# A nanobody against a halobacterial universal stress protein

The surface this nanobody covers combines an acidic helix, neighboring loops and exposed β-strands that offer both nonpolar side chains and backbone hydrogen-bonding groups. It belongs to the target, a UspA-like universal stress protein from Halobacteria. All structures here are models, and all effects on binding are computed estimates that no experiment has tested.

Target sequence: MHYLVAVDGSEPSDGALDHALMLSAALDASLTVAYAVEPNAVEPNADGDDSLYTEDPDDAEARGERIVADATGRAAENGVDAEAVLLYGDAVETITAYAAENGVDGIVVGHRGLSDRVEGMVGSVAKRLVANAAVPVTVVR

Starting nanobody: QLQLVESGGGLVQAGGSMRLSCAASRNVKIAKNGWHRQAPGKQRELVAKIFLGKTTYADSVKGRFTISRDNTKNTVYLQMNSLKVEDTAVYYCAAILYYSTFSYWGQGTQVTVSS

Predicted complex (target, then binder):
């Protein structure tokens, strides 16, 4: 049994992580902590910048690395040896593809992401995962 | 499983040019491509990287080397101009897939720059 929890550093994703830790411990399941790296984008009405992103991709990756490191550290404090992964691109597309390719049996996600798209996960991610994943999705309130 | 195959290496005189190619064995979405090199007795070092549209170069090759990618051929290139003897190394291509955590590496291609 293998669970994936999607994190973004928000309070709902912290709650999702807590739930996933409890499931993994109770079921003796493996746990993957996933973060989708998506650099902050230029808004559609931004002045004529040459880039679609306002954020350096390496900085976006470093932020994701810190988020998953914090999550796996919390997992270890609770006796769960979780693996961390960074996925590159849209959260729903990358998480569903990863789950299909890596034998993930269930996905755990918070019901909302940060209130702001700059952090990469929005409230619509939970809805889209439920609609598009080939495995059970647990939305944690 | 993905295999990366480098080609284009060989012997070239200093001041010359060479283009390395790295073809992926199947059609996959790649998030990062990189070229690394390892000279005799030295550690492998990053030479050039392309990551989500951003290119990055080692200081020693800036202005002389250009990384590019042809998505229709699943191939990444390293154009090397104004070659110097110190560019002599085995050159390795690397890739990280869009939906995978593995770093994939080629077997390497020798580049030798003669004076």
């Amino acid at each position: 049994m293998h669970y994936l929890v999607a994190v973004d550093g928000s309070e709902p994703s912290d709650g999702a992580l807590d739930h996933a830790l409890m499931l993994s411990a109770a079921l003796d399941a493996s746990l993957t902590v996933a973060y989708a790296v998506e650099p902050n984008a230029v808004e559609p009405n931004a002045d004529g910048d040459d880039s679609l992103y306002t954020e350096d991709p390496d900085d976006a990756e470093a932020r994701g690395e810190r988020i998953v490191a914090d999550a796996t550290g919390r997992a270890a404090e609770n006796g769960v040896d979780a693996e961390a992964v960074l996925l590159y691109g849209d959260a729903v597309e990358t998480i569903t593809a990863y789950a299909a390719e890596n034998g993930v049996d269930g996905i755990v996600v918070g019901h909302r992401g940060l209130s702001d798209r700059v952090e990469g996960m929005v409230g619509s991610v939970a809805k889209r995962l439920v609609a598009n994943a080939a495995v059970p999705v647990t939305v944690v309130r | 499983q993905l295999q990366l195959v480098e080609s284009g290496g060989g012997l070239v005189q200093a001041g010359g040019s060479m283009r390395l190619s790295c073809a992926a064995s199947r059609n996959v979405k790649i998030a990062k491509n990189g070229w690394h090199r390892q000279a005799p007795g030295k550690q492998r070092e990053l030479v050039a990287k392309i990551f989500l549209g951003k290119t990055t170069y080692a200081d020693s090759v800036k202005g002389r080397f250009t990384i590019s990618r042809d998505n229709t051929k699943n191939t990444v290139y390293l154009q090397m101009n104004s070659l110097k003897v110190e560019d002599t190394a085995v050159y390795y291509c690397a890739a990280i897939l869009y939906y995978s955590t593995f770093s994939y590496w080629g077997q390497g291609t020798q580049v030798t720059v003669s004076s």

Residues are numbered sequentially along each chain, without an antibody numbering scheme. Of the nanobody's binding loops, CDR1 initially meets target Glu61 and Tyr88, CDR2 covers the area around target Pro57, and CDR3 reaches from target Tyr88 to the helix carrying Ala97. Each design adds mutations to the running best, which at first is the starting nanobody.

## CDR2 and the patch around target Pro57

F51W enlarges binder Phe51, which rests against target Pro57, Asp58, Glu61 and Tyr88. Computed binding goes down, and the starting nanobody remains the running best. The model finds no reliable placement for the mutant, so its contacts are unknown. The space may suit a phenyl ring better than the wider indole.

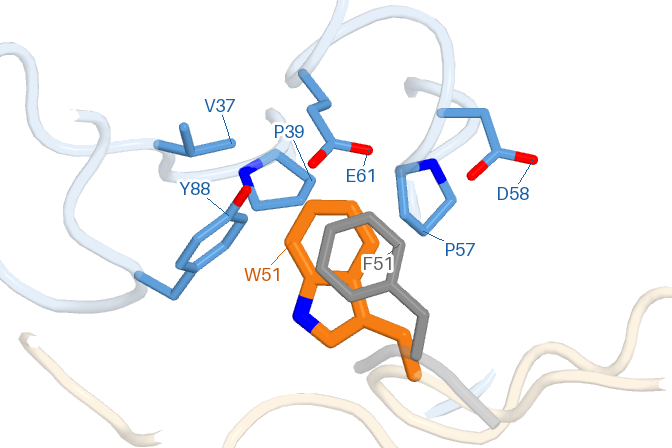
F51W, with the old side chain in gray, the new one in orange and target residues, including Pro57, Glu61 and Tyr88, in blue. Here and below, any dashes link polar atoms that lie close in one sampled model; the description keeps to bonds found in a majority of the models.

F51N/I96M replaces the same phenylalanine with a small amide and puts methionine at CDR3 Ile96, which touches target Tyr88. This design is a far poorer predicted binder. It has no dependable pose either. Losing the ring's packing is a plausible cause, but the two mutations cannot be judged separately.

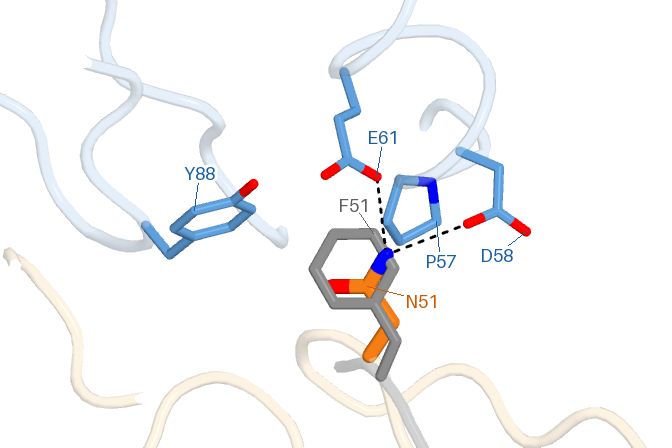
The F51N mutation beside target Pro57, Asp58, Glu61 and Tyr88.

L52F changes the next CDR2 residue, Leu52, which lies against target Pro39 and Pro57. Computed binding rises sharply, making this the running best. Phe52 keeps both prolines and also reaches target Val37, Tyr53 and Tyr88. Elsewhere, binder Lys29 and Tyr98 gain contact with target Glu93, while Phe51 leaves target Asp58. Aromatic rings pack well against proline and tyrosine, and phenylalanine probably covers this patch more fully than leucine.

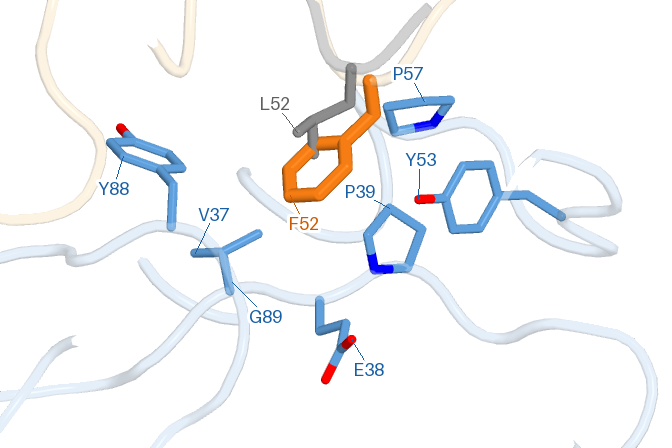
L52F among target Val37, Pro39, Tyr53, Pro57 and Tyr88.

## The target strand from Ala84 to Tyr88

I30N/Y99T alters CDR1 Ile30, which has no persistent target contact, and CDR3 Tyr99, which now leans on target Ala97 and Glu101. The pair is predicted to be beneficial and is carried forward with Phe52.

The nanobody shifts position. Its Asn30 settles against target Tyr88 and Gly89, while its Thr99 contacts target Leu86 and hydrogen-bonds to that residue's backbone through both main chain and side chain. Binder Tyr98 gains target Val85 and Leu87, and binder Arg26 pairs with target Glu101. In exchange, binder Lys29 and Lys49 lose their salt bridges and Ala31 leaves target Tyr88. A closer fit along the strand may explain the gain, though neither mutation can be credited alone.

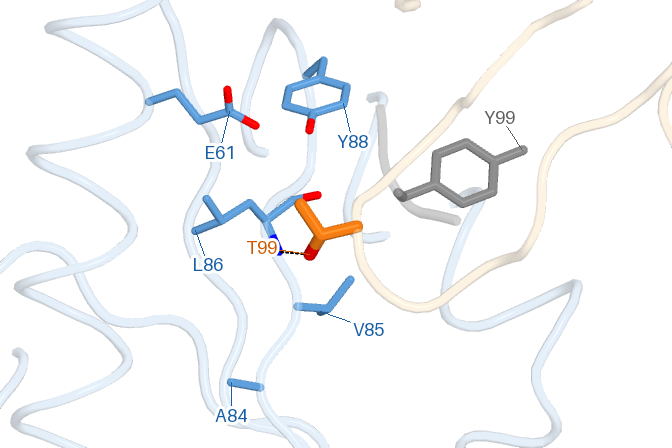
Y99T near target Val85, Leu86 and Tyr88, with the old binder superimposed on the new pose.

S100T adds a methyl group to CDR3 Ser100, a neighbor of target Val85. The mutation is predicted to be neutral and is not kept. Thr100 touches the same valine, so the extra carbon apparently finds little to do.

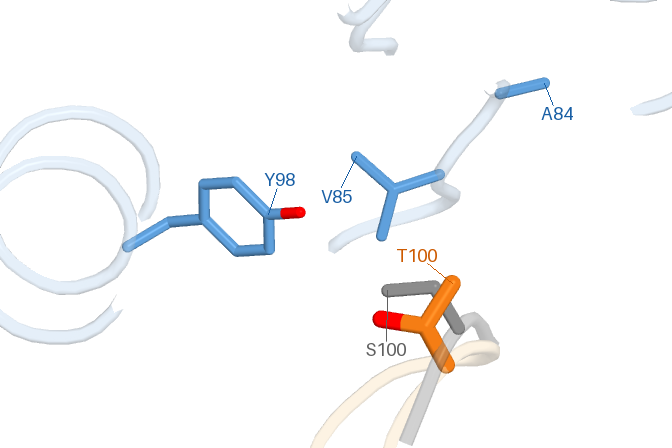
S100T beside target Ala84, Val85 and Tyr98.

## CDR1 and CDR2 around target Glu61 and Tyr88

F51V puts a short, branched side chain in place of binder Phe51, which now spans target Pro57, Glu61 and Tyr88. Computed binding falls steeply. Val51 only grazes the proline, and binder Tyr98 switches its hydrogen bond from target Asn102 to Glu101. Hydrophobicity alone seems insufficient without the ring's reach.

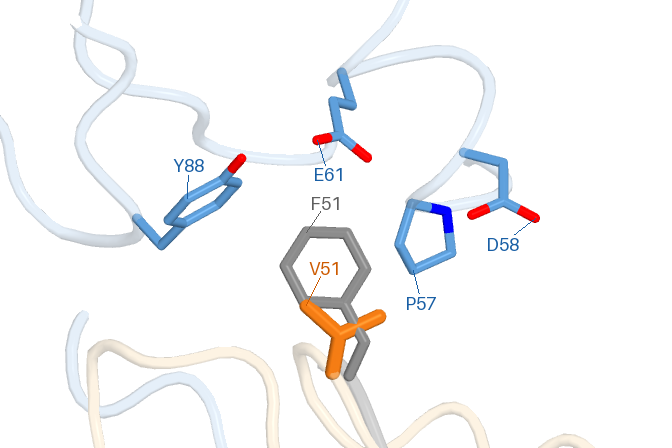
F51V with target Pro57, Asp58, Glu61 and Tyr88.

N30P/F52P introduces prolines at binder Asn30, which touches target Tyr88 and Gly89, and binder Phe52, which touches both of those plus target Val37, Pro39, Tyr53 and Pro57. The combination is predicted to be strongly deleterious. No trustworthy pose emerges. Proline restricts the backbone and removes its amide hydrogen, so distorted loops, lost aromatic packing or both could be responsible.

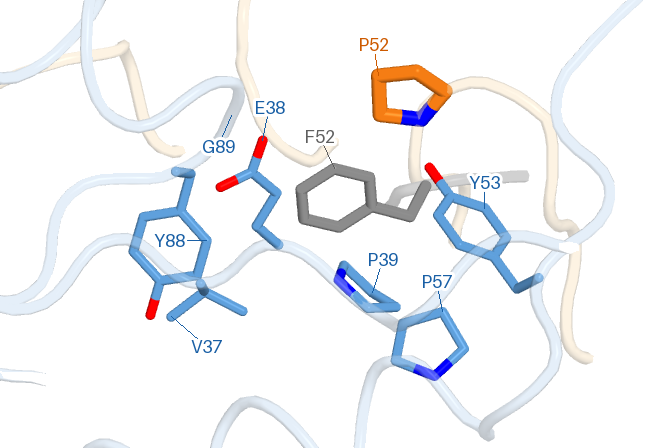
The F52P mutation amid target Val37, Pro39, Tyr53, Pro57 and Tyr88.

K32W replaces CDR1 Lys32, which forms a salt bridge with target Glu61 and lies along target Tyr88. The result is a much poorer predicted binder. The model cannot place it with confidence, leaving the cause uncertain. The charge is gone, but a rigid indole may also be too bulky for a site that held a flexible chain.

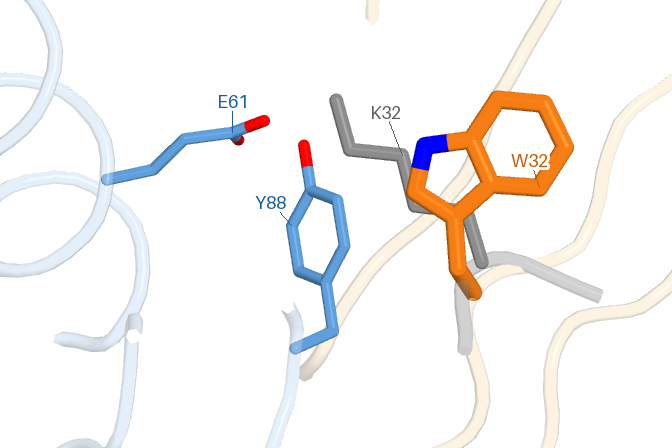
K32W next to target Glu61 and Tyr88.

F51T exchanges the binder's ring over target Pro57, Glu61 and Tyr88 for a small hydroxyl-bearing residue. Computed binding drops markedly. Thr51 makes only glancing contact with the proline. Threonine and valine are alike in shape and fare alike here, which suggests that missing surface area matters more than polarity.

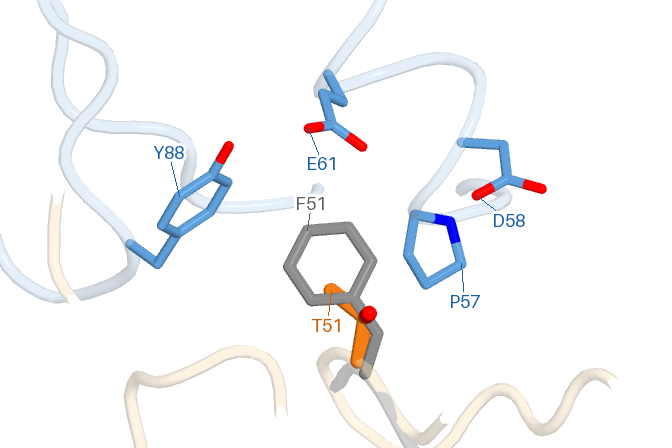
F51T facing target Pro57, Asp58, Glu61 and Tyr88.

## Packing along the strand and neighboring loops

S100F places an aromatic ring at binder Ser100, beside target Val85. Computed binding is essentially unchanged, and serine stays. Phe100 reaches target Ala84 as well as Val85. The position appears tolerant of size, and an added contact need not bring a predicted gain.

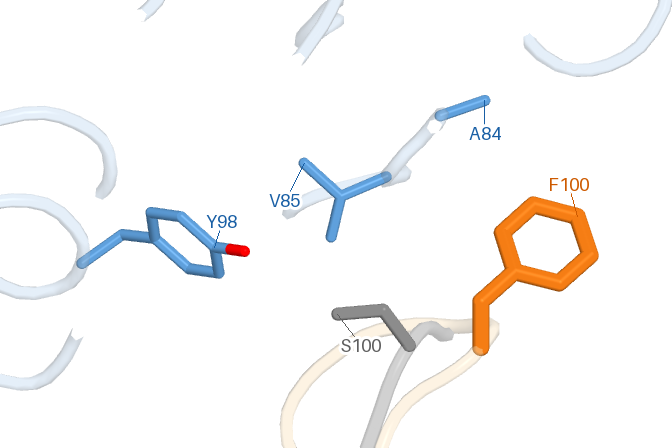
S100F alongside target Ala84, Val85 and Tyr98.

N30Q/K32I lengthens binder Asn30, which sits on target Tyr88 and Gly89, and replaces binder Lys32, the partner of target Glu61 and Tyr88. Together they are predicted to be neutral, so the running best stands. Gln30 has no lasting contact, while Ile32 keeps the tyrosine without the salt bridge. Binder Ala31 and Phe51 regain target Tyr88 and Asp58, respectively, and binder Lys29 hydrogen-bonds to target Glu93, but binder Lys54 and Thr99 lose some contacts. These changes may offset one another, and the bridge to Glu61 seems dispensable in this combination.

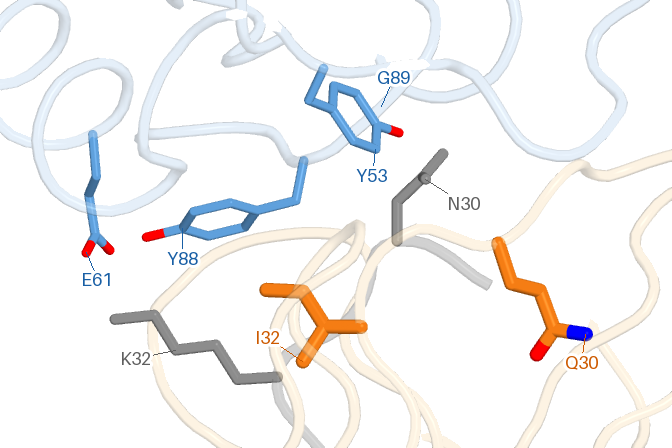
N30Q/K32I with target Tyr53, Glu61, Tyr88 and Gly89.

F52L returns leucine to binder position 52, where phenylalanine covers target Val37, Pro39, Tyr53, Pro57, Tyr88 and Gly89. This design is a poorer predicted binder. Leu52 retains only target Pro39, Tyr53 and Pro57, and the nanobody shifts, with its Arg26 moving from target Glu101 to Glu93 and its Leu97 pairing with the backbone of target Tyr88. The ring's broader coverage appears to matter in this background too.

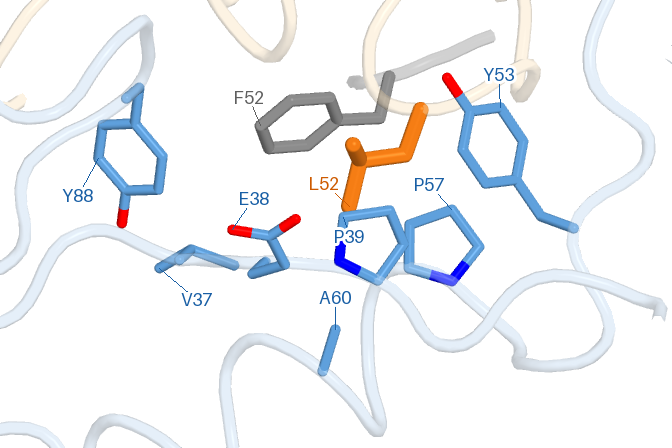
F52L surrounded by target Val37, Pro39, Tyr53, Pro57 and Tyr88.

## Charged and polar contacts

R26S removes the salt bridge between CDR1 Arg26 and target Glu101. Computed binding holds about level, and arginine is retained. Ser26 finds no stable partner, while binder Lys29 pairs with target Glu93. Either the new bridge compensates or the old one contributes little, as is common for ion pairs exposed to water.

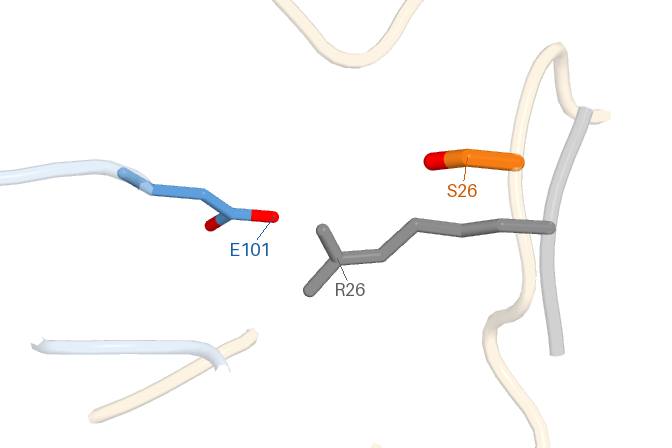
R26S near target Glu101.

K54Y changes CDR2 Lys54, which lies against target Asp56 and Pro57 and forms salt bridges with target Asp56 and Asp58. The mutation is predicted to be deleterious. Tyr54 preserves the packing but loses the bridges, and a new link from binder Lys29 to target Glu93 does not make up the difference. Positive charge probably matters beside these closely spaced aspartates.

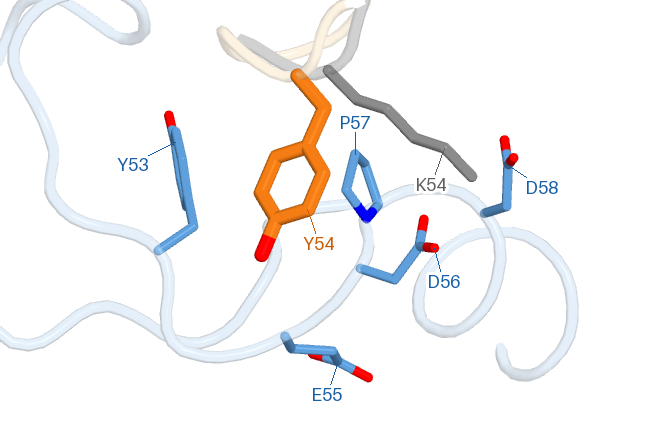
K54Y beside target Asp56, Pro57 and Asp58.

T99S trims a methyl group from binder Thr99, which touches target Leu86 and hydrogen-bonds to its backbone. The design is a comparable predicted binder and is not carried forward. Ser99 makes the same contacts, suggesting that the methyl adds little.

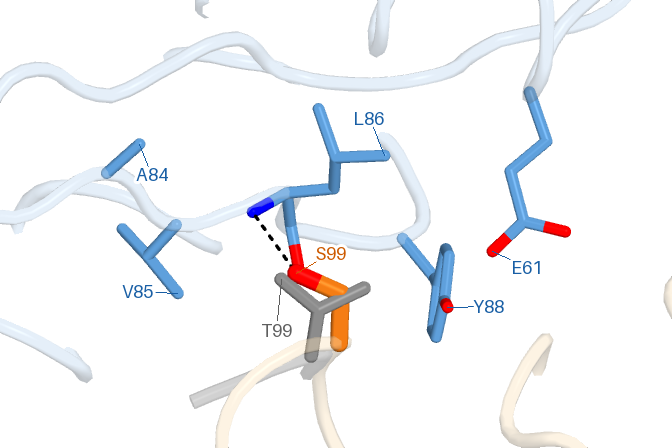
T99S along target Val85, Leu86 and Tyr88.

## CDR1 and CDR3 beside target Tyr88

K32F substitutes a phenyl ring for binder Lys32, which pairs with target Glu61 and rests on target Tyr88. Computed binding goes down by a wide margin. Phe32 loses the bridge and only brushes the tyrosine, which binder Asn30 also stops packing against, while binder Lys29 gains target Glu93. Since isoleucine is tolerated here alongside N30Q, aromatic bulk is a likelier explanation than lost charge alone.

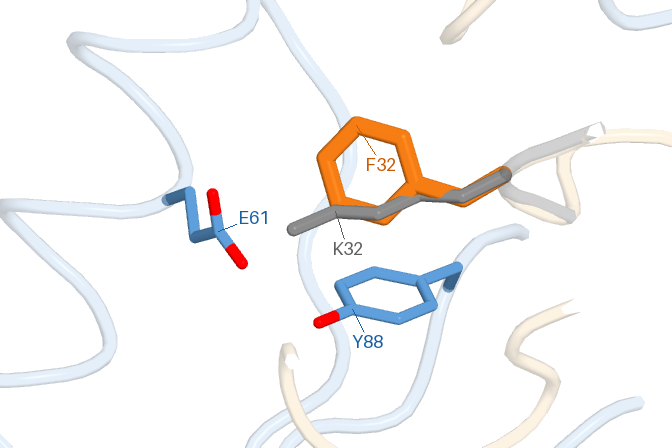
K32F with target Glu61 and Tyr88.

I96P puts proline at CDR3 Ile96, which by now has only faint contact with target Tyr88. Computed binding goes up, and this design becomes the running best. Pro96 has no consistent target contact, so direct packing does not explain the gain. Elsewhere, binder Lys49 and Phe51 regain target Asp58, and framework Asn71 hydrogen-bonds to target Asp49. Binder Lys32 leaves target Tyr88, and binder Thr99 loses its hydrogen bonds to target Leu86. Proline may favor a CDR3 shape that seats the rest of the nanobody better.

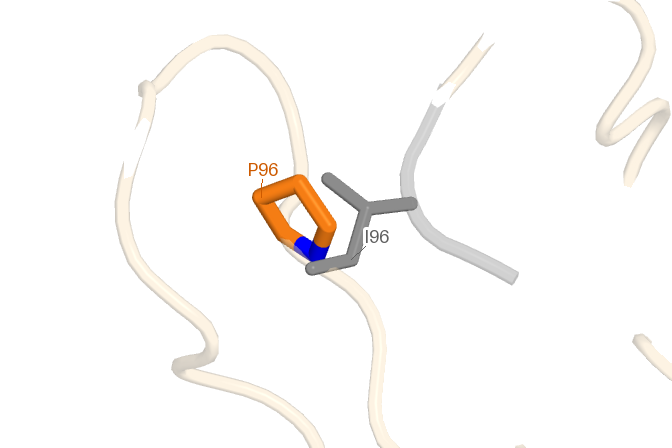
I96P, with no target residue near enough to be drawn.

## What this target wants from a binder

The best design overall carries I30N/L52F/I96P/Y99T. It is a far better predicted binder than the starting nanobody, and its interface is modeled with confidence.

Final nanobody: QLQLVESGGGLVQAGGSMRLSCAASRNVKNAKNGWHRQAPGKQRELVAKIFFGKTTYADSVKGRFTISRDNTKNTVYLQMNSLKVEDTAVYYCAAPLYTSTFSYWGQGTQVTVSS

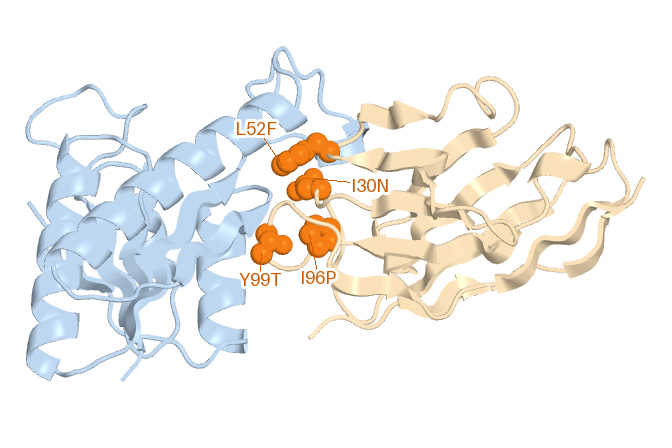
The whole final complex, with the target in pale blue, the binder in pale orange and side chains that differ from the start as orange spheres.

The predictions favor an interface built on two CDR2 phenylalanines. Binder Phe51 spans target Pro57, Asp58, Glu61 and Tyr88, while binder Phe52 covers the adjoining patch of valine, prolines and tyrosines. Beside them, a positive residue at binder position 54 suits target Asp56 and Asp58.

Along the strand, the models prefer binder Asn30 and Thr99 as a pair, with serine a comparable alternative at 99 before I96P is added. They also favor proline at 96, probably for loop shape. In the final complex, binder Asn30 and Thr99 hydrogen-bond to target Tyr88, and binder Tyr98 pairs with the backbone of target Leu86. Binder positions 26 and 100 appear permissive toward the substitutions tried.

The predictions argue against small residues or tryptophan at binder position 51, giving up the ring at 52, trading the charge at 54 for tyrosine, and bulky aromatics at 32.